# Recognition of heat shock protein 15 by an antibody Fv

Heat shock protein 15, here from Pseudomonadota, is a small bacterial RNA-binding protein. Its site for this antibody joins a patch of strands bearing acidic side chains to loops bearing lysines.

Target sequence: MDEQRLDKWLWCTRFLKTRSLAHDTIKAGRVSVNGVTAKPAKTVSVGDEIVINQPPYQFIVQVLGIAAQRVSAPLARTLYAETAASLEARESLAETLRLGHSHEDRTAGKLSKRDRRAREAMKRDSWRESP

Starting Fv: VH: EVQLVESGGGLIQPGGSLRLSCVVSGFTISNYYMSWIRQAPGKGLEWVSVIFLSGNTYYADSVKGRFTISRDSSQNTLYLQMNSLRAEDTAVYYCARDSTDEAAWGQGTLVTVSS VL: DIQMTQSPSPLSASVGDRVTITCQASQDIDDNLNWYQQKPGKAPKLLIHDASSLQAGVPSRFSGSGSGTDFTFTISSLQPEDIATYYCQQVDDKRRTFGGGTKVEIK

A model of the two together, with the target as the first chain:
Amino acid sequence: MDEQRLDKWLWCTRFLKTRSLAHDTIKAGRVSVNGVTAKPAKTVSVGDEIVINQPPYQFIVQVLGIAAQRVSAPLARTLYAETAASLEARESLAETLRLGHSHEDRTAGKLSKRDRRAREAMKRDSWRESP
Amino acid sequence: EVQLVESGGGLIQPGGSLRLSCVVSGFTISNYYMSWIRQAPGKGLEWVSVIFLSGNTYYADSVKGRFTISRDSSQNTLYLQMNSLRAEDTAVYYCARDSTDEAAWGQGTLVTVSS
Amino acid sequence: DIQMTQSPSPLSASVGDRVTITCQASQDIDDNLNWYQQKPGKAPKLLIHDASSLQAGVPSRFSGSGSGTDFTFTISSLQPEDIATYYCQQVDDKRRTFGGGTKVEIK
């Protein structure tokens, strides 16, 4: 299998729980392939780089394989490789959220992040959390 | 403020080598796709190479095997190692942040390959 | 490589004219197309991304349209400061190829 639709790939690899949610996530502009915001009909192949924004986290992964159907979590992890930078950023964010964010800080941050996400979604260029 | 500053261009004989540098500021280089684009005197823009977020690299056929793009995140610097230079490699070389709505370019550095 | 064929080149027009530049891709690239402006001695400047989305600060007289293989860039009323060479660029493929450019001149 040389190519697969992006919405199916995201579902097969367990990034999204359903194909419909994968489709909607792509349509909302939260997924890019090789640096370009994707549409649901976009296909992917081995070697492609995918950025997936699932706030508050971002995943940067390389496609290693394609499965014909949704697979177990261990098998799904063999189908992609997350970049070291992506993993570090997610772990750093998780540590920051654990260490000191109050409800009040999170509420203020939510307003700021919501505003930034709206601007980023309109731009649709590169999917990452702003530093 | 986003800035990209190329250096390392100059006059070189065919068969020679040069290394171009692009020091960036205002962003972390490894968070963006980074490219080299060149423009021969009086000609159009030609994409040369890109480095992906993963570090994977891709090249135009005209330079593949001779040029190597790389980055050093600790120095916030992009490189282009150019080997086996030919007269047709004569161009202004631009360093660019390869981002659709956040694209940014340096002012370029001239490479002249001539006997 | 995805080849990008740009026309016309060159183009002469009067101030106030509607200017239209076309770009044709050798294969379907969806809307994954940028338009750049380059003035002499300067680096290119991104005007339009995703075929039709204007960059912040770009005057509204600039517009873009199209998807698939056929794309159009328009200046609704040419101004003297719009003298430049314009390039399309596909970004659908890893190899981000450019069109040949269209030099816009004032008659």

All structures and binding effects here are computational predictions, with no experimental measurement behind them. Binder residues carry H: (heavy chain) or L: (light chain), and target residues have no prefix. Numbering is sequential along each chain.

## Heavy-chain contacts around Glu49

The first variant is H:Tyr33Phe/H:Asn56Arg. H:Tyr33, in CDR-H1, rests against Asn34, Gly35 and Glu49 and hydrogen-bonds to Glu49, while H:Asn56, in CDR-H2, grazes Gln62. When you put both swaps into the binder, predicted affinity falls sharply. No reliable pose emerges, so the effects of losing a hydroxyl and adding a bulky cation cannot be separated.

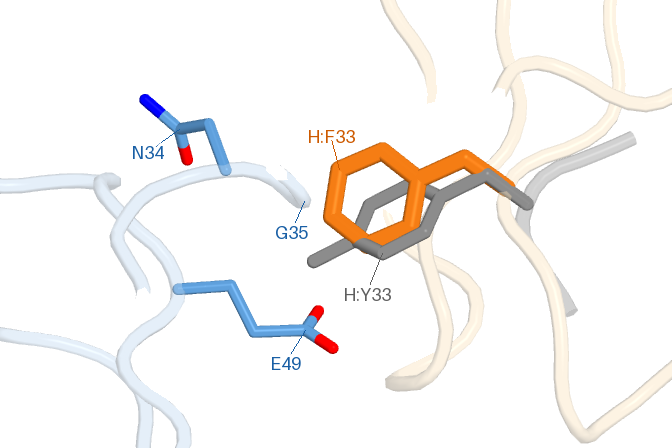
H:Tyr33Phe beside Asn34, Gly35 and Glu49, with the old side chain gray, the new one orange and target residues blue. Throughout, dashed lines are the polar contacts of just the one model drawn; the description keeps to bonds found in a majority of the models.

H:Tyr33Phe/H:Thr100Ser pairs the same tyrosine swap with one in CDR-H3, where the threonine brushes Gly35. If these are introduced, binding is expected to weaken greatly. The pose shifts, and the serine lightly touches Gly35 and Val36. Phenylalanine keeps the packing but cannot hydrogen-bond to Glu49, a plausible cause that this pair does not isolate.

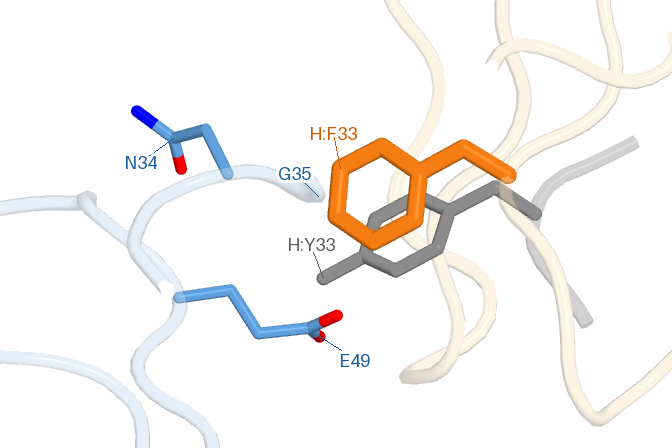
H:Tyr33Phe with Asn34, Gly35 and Glu49.

H:Ser54Lys replaces a CDR-H2 serine that hydrogen-bonds to Glu49 through both backbone and side chain. This variant is predicted to be far less able to bind, and it has no dependable pose. Despite its complementary charge, lysine is probably too long to reproduce serine's close fit.

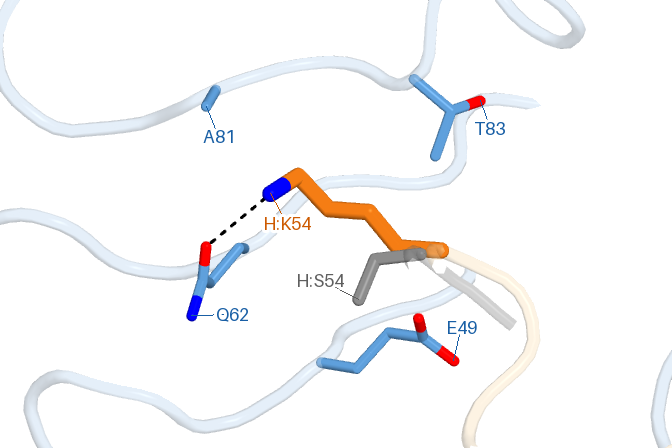
H:Ser54Lys with Glu49, Gln62, Ala81 and Thr83.

## CDR-H3 and its neighbours

H:Asp101Ser removes a CDR-H3 charge that has no steady target contact. Predicted binding goes up, and this becomes the working design. Serine also lacks a steady partner, but the pose shifts: H:Tyr33 now hydrogen-bonds to the Gly35 backbone and H:Asn56 to Gln62, while H:Tyr32 leaves Arg128 and H:Glu102 leaves the like-charged Asp125. The benefit therefore seems indirect.

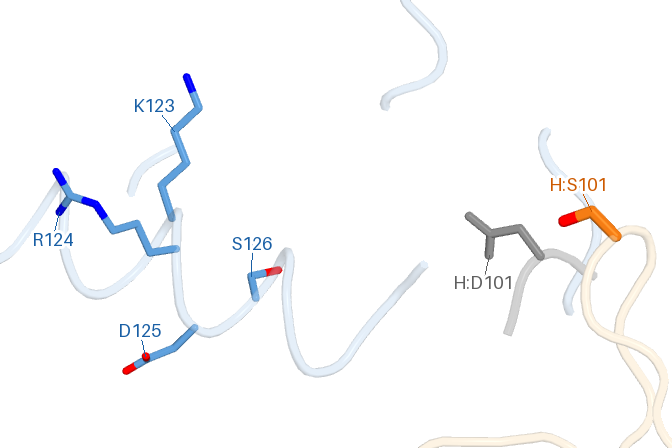
H:Asp101Ser with Lys123, Arg124, Asp125 and Ser126.

H:Phe52Asn/H:Glu102Trp alters a CDR-H2 ring lying against Asn34 and Glu49, plus the now unengaged CDR-H3 glutamate. Incorporating the pair is predicted to reduce affinity. The pose moves, asparagine retains only the Glu49 contact, and tryptophan finds no lasting partner. Lost aromatic packing against Asn34 may contribute.

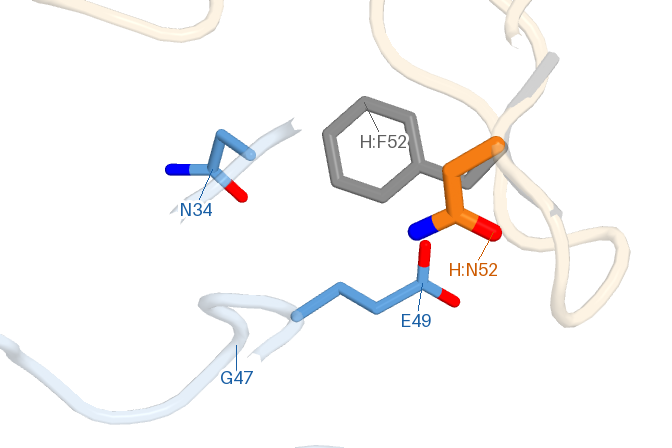
H:Phe52Asn with Asn34, Gly47 and Glu49.

H:Glu102Asn changes that unengaged glutamate alone. When you put it into the binder, computed affinity roughly holds, and the working design is unchanged. Asparagine makes no steady contact either, suggesting that this charge matters little in the present pose.

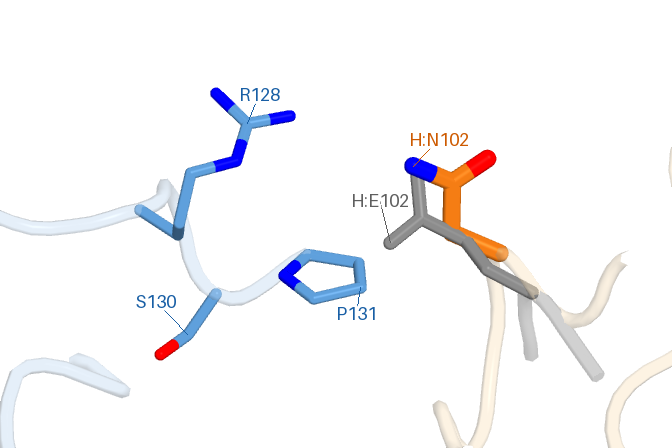
H:Glu102Asn with Arg128, Ser130 and Pro131.

## The acidic strand and the Asn34 loop

H:Asn56Thr/L:Lys94Ile replaces the hydrogen-bond partner of Gln62 and a CDR-L3 lysine salt-bridged to Asp48. If both are introduced, binding is predicted to weaken. Threonine only skims Gln62, isoleucine settles against Asn34, and L:Asp50 gains a salt bridge to Lys39. These contacts apparently fail to repay the two lost polar interactions.

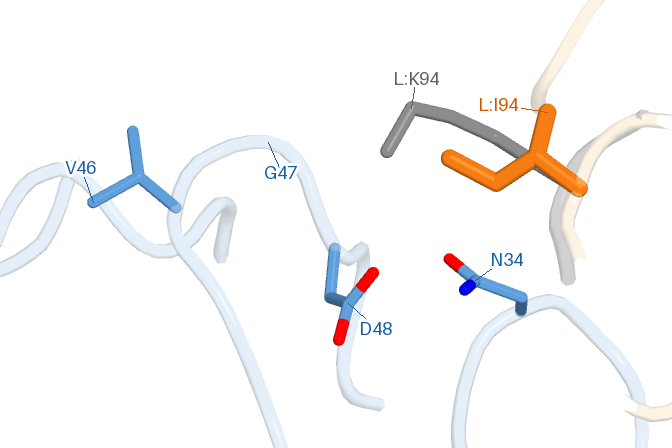
L:Lys94Ile with Asn34, Val46, Gly47 and Asp48.

H:Tyr33Leu puts an aliphatic side chain in place of the tyrosine, which packs as before and hydrogen-bonds to Glu49 and the Gly35 backbone. The variant is expected to be less able to bind. Leucine still covers Asn34 and Gly35 but loses both hydrogen bonds and the Glu49 packing, so hydrophobic contact alone seems insufficient.

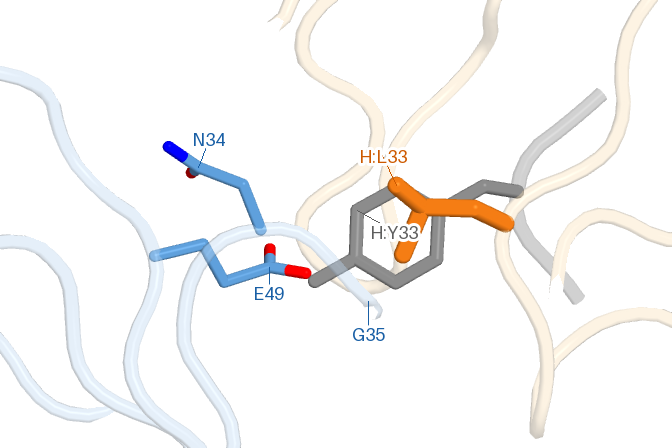
H:Tyr33Leu with Asn34, Gly35 and Glu49.

H:Asn56Ser shortens the CDR-H2 side chain bonded to Gln62. Modelled binding stays about level, and the swap is not carried forward. Serine preserves that hydrogen bond, which may explain the tolerance, although L:Asp92 loses its backbone hydrogen bond to Lys42.

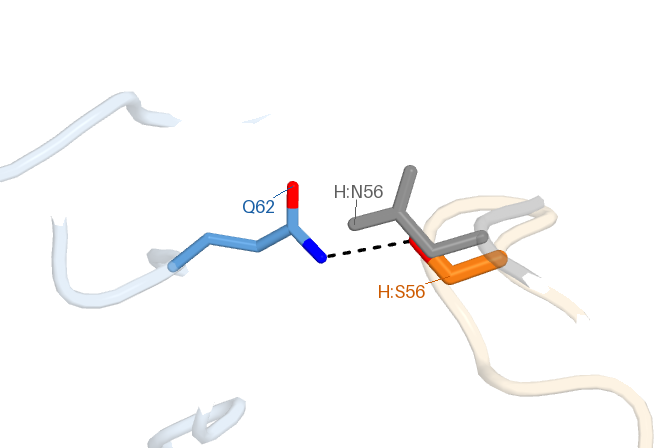
H:Asn56Ser with Gln62.

H:Tyr33Arg places a cation where the ring meets Asn34, Gly35 and Glu49. Incorporating it is predicted to reduce affinity severely, and the pose becomes uncertain. A flexible, charged side chain probably cannot replace a flat ring with a precisely placed hydroxyl, even beside an acid.

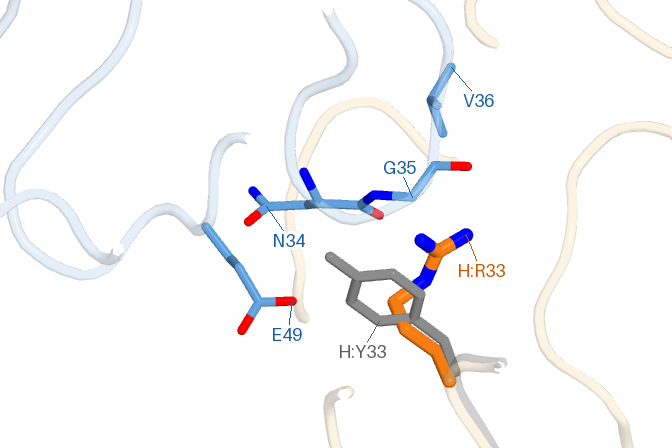
H:Tyr33Arg laid onto the earlier design's pose, with Asn34, Gly35, Val36 and Glu49.

H:Tyr33Gly/H:Phe52Ile removes both rings that lie against Asn34 and Glu49. When you make these swaps, predicted affinity falls steeply. The complex cannot be modelled reliably, but glycine and a branched isoleucine presumably leave much of this surface unsupported.

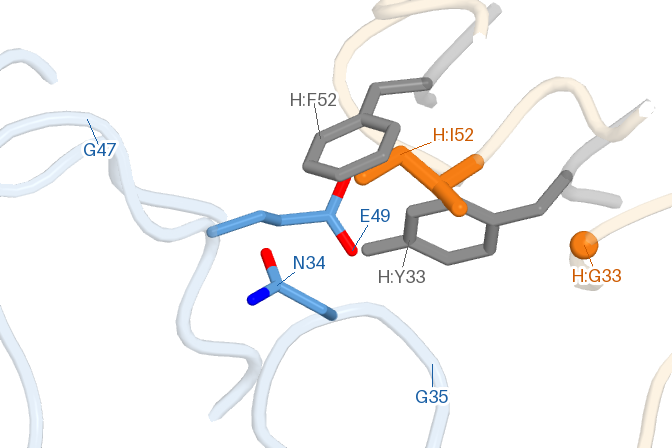
H:Tyr33Gly/H:Phe52Ile with Asn34, Gly35, Gly47 and Glu49.

H:Tyr32Phe/H:Tyr33Asn changes adjacent CDR-H1 tyrosines, the first without steady contact and the second engaging Asn34, Gly35 and Glu49. If the pair is introduced, binding is expected to weaken greatly. In a shifted pose, asparagine scarcely reaches Asn34 and Gly35. The backbone hydrogen bonds from H:Leu53 and H:Ser54 to Glu49 disappear, as does that from L:Asp92 to Lys42, while L:Lys94 gains a bond to the Gly47 backbone. The swaps together seem to disturb the alignment of neighbouring loops.

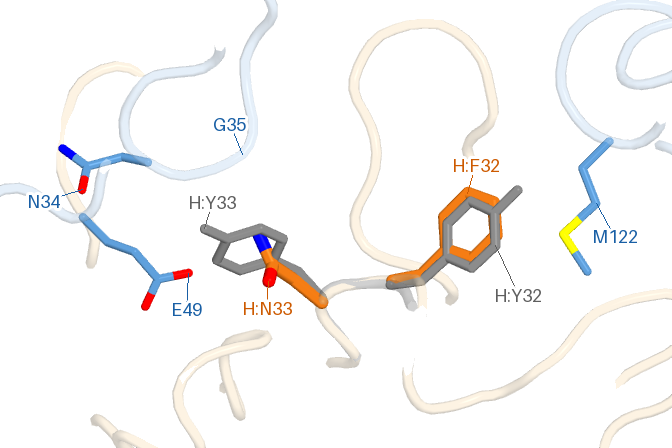
H:Tyr32Phe/H:Tyr33Asn with Asn34, Gly35, Glu49 and Met122, the old binder laid onto the new pose.

## The light chain at Lys39

L:Asp30Ser/L:Asp31Thr neutralizes two CDR-L1 aspartates, the first grazing Lys39 and the second salt-bridged to it. This variant is predicted to be better able to bind, and it becomes the working design. Serine still grazes Lys39, L:Thr31 and L:Asn32 hydrogen-bond to it, and L:Asp50 takes over the salt bridge. One carboxylate with neutral polar neighbours may suit the lysine better than a cluster of acids, though neither swap is tested alone.

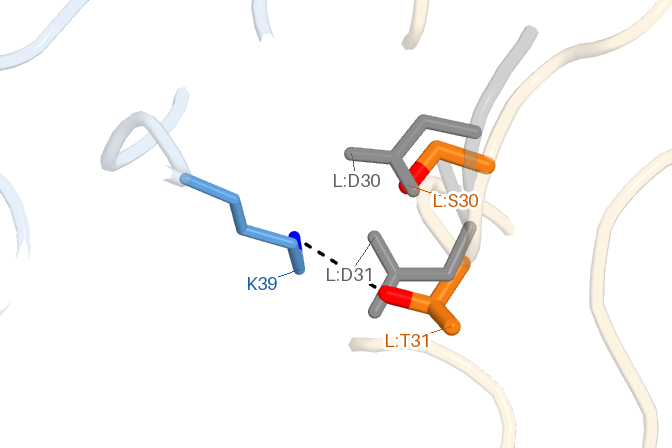
L:Asp30Ser/L:Asp31Thr with Lys39.

## Along CDR-H3

H:Ser101Glu/H:Glu102Gly moves a negative charge between two positions that lack steady target contacts. Predicted binding essentially stays put, and the working design remains as it is. Neither new residue engages the target. Since an acid is tolerated at H:101 here, charge at that position alone may not explain the earlier gain.

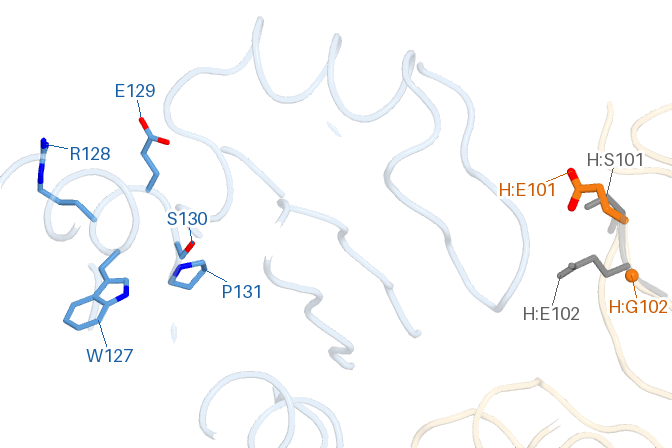
H:Ser101Glu/H:Glu102Gly with target residues Trp127 through Pro131.

H:Asp98Ile/H:Ser99Thr introduces branched side chains at two other CDR-H3 positions without stable contacts. Incorporating them is expected to boost affinity, and both join the working design. Isoleucine has no steady partner and H:Thr99 merely brushes Gly35. However, H:Thr100 leaves Val36 to pack against Thr37, hydrogen-bonding to its backbone and side chain, while H:Tyr33 gives up its Gly35 hydrogen bond. The pair probably reshapes the loop so that H:Thr100 is better placed.

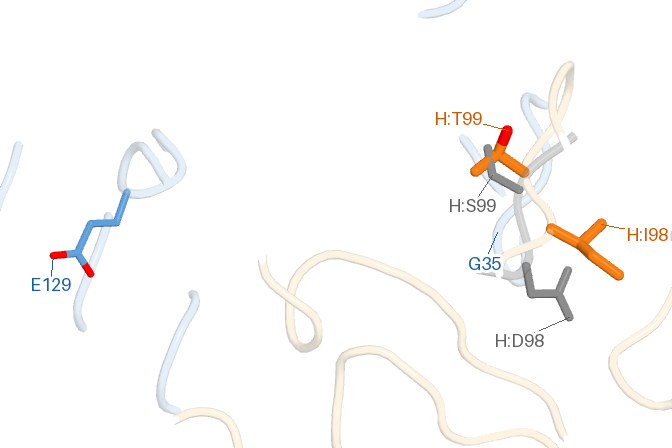
H:Asp98Ile/H:Ser99Thr with Gly35 and Glu129.

## CDR-H1 and the light-chain flank

H:Asn31Asp/H:Tyr33Ser alters a CDR-H1 asparagine that skims Arg128 and the tyrosine spanning Asn34, Gly35 and Glu49. When you put both into the binder, computed affinity falls. Aspartate holds no contact and serine only grazes Gly35, although H:Ser54 gains packing against Glu49. Loss of the ring and its Glu49 hydrogen bond is the likelier cause.

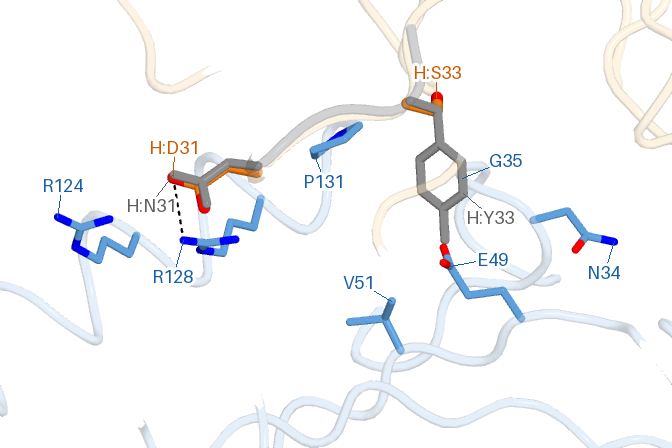
H:Asn31Asp/H:Tyr33Ser with Asn34, Gly35, Glu49 and Arg128.

L:Ser30Lys/L:Asp50Ala replaces a serine lightly touching Lys39 and the CDR-L2 aspartate salt-bridged to it. If these are introduced, binding is predicted to weaken. Neither new residue keeps a steady contact, and L:Asn32 loses its hydrogen bond to Lys39. Removing the countercharge while adding a nearby cation plausibly makes this region less welcoming to Lys39.

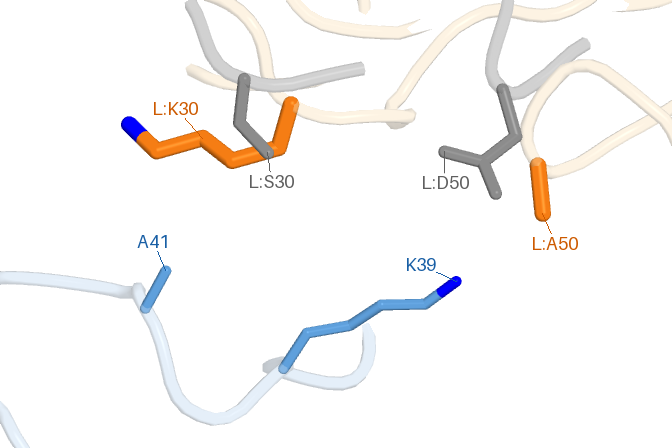
L:Ser30Lys/L:Asp50Ala with Lys39 and Ala41.

## The assembled interface

The best design overall carries H:Asp98Ile/H:Ser99Thr/H:Asp101Ser and L:Asp30Ser/L:Asp31Thr. It is predicted to bind far better than the starting Fv, through a confidently modelled interface.

Final Fv: VH: EVQLVESGGGLIQPGGSLRLSCVVSGFTISNYYMSWIRQAPGKGLEWVSVIFLSGNTYYADSVKGRFTISRDSSQNTLYLQMNSLRAEDTAVYYCARITTSEAAWGQGTLVTVSS VL: DIQMTQSPSPLSASVGDRVTITCQASQDISTNLNWYQQKPGKAPKLLIHDASSLQAGVPSRFSGSGSGTDFTFTISSLQPEDIATYYCQQVDDKRRTFGGGTKVEIK

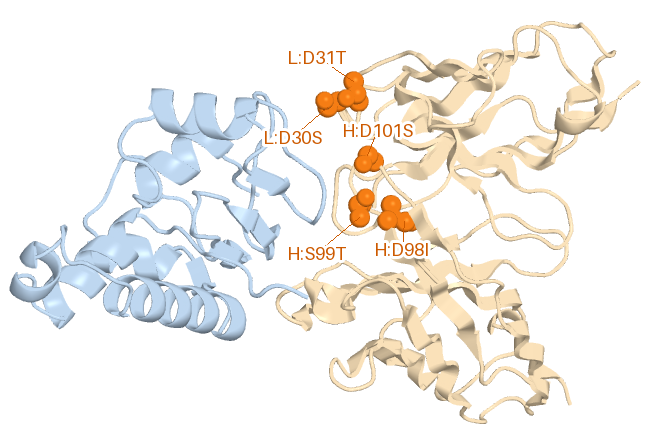
The whole final complex, with the target pale blue, the binder pale orange and side chains that differ from the start as orange spheres.

The predictions favor aromatic packing and short hydrogen-bonding contacts around Asn34 and Glu49: tyrosine at H:33, serine at H:54 and probably phenylalanine at H:52, supported by the H:Leu53 backbone. Gln62 accepts asparagine or serine at H:56, and Thr37 pairs with threonine at H:100, whose placement appears to depend on loop neighbours with little contact of their own.

On the light chain, the favored arrangement surrounds Lys39 with L:Asp50 and neutral polar residues at L:31 and L:32. It also keeps L:Lys94 opposite Asp48 and the untested L:Asp92 opposite Lys42.

The predictions argue against replacing H:Tyr33, forcing long cations toward Glu49 from H:33 or H:54, or leaving Lys39 or Asp48 without a countercharge, although that last lesson rests on paired swaps.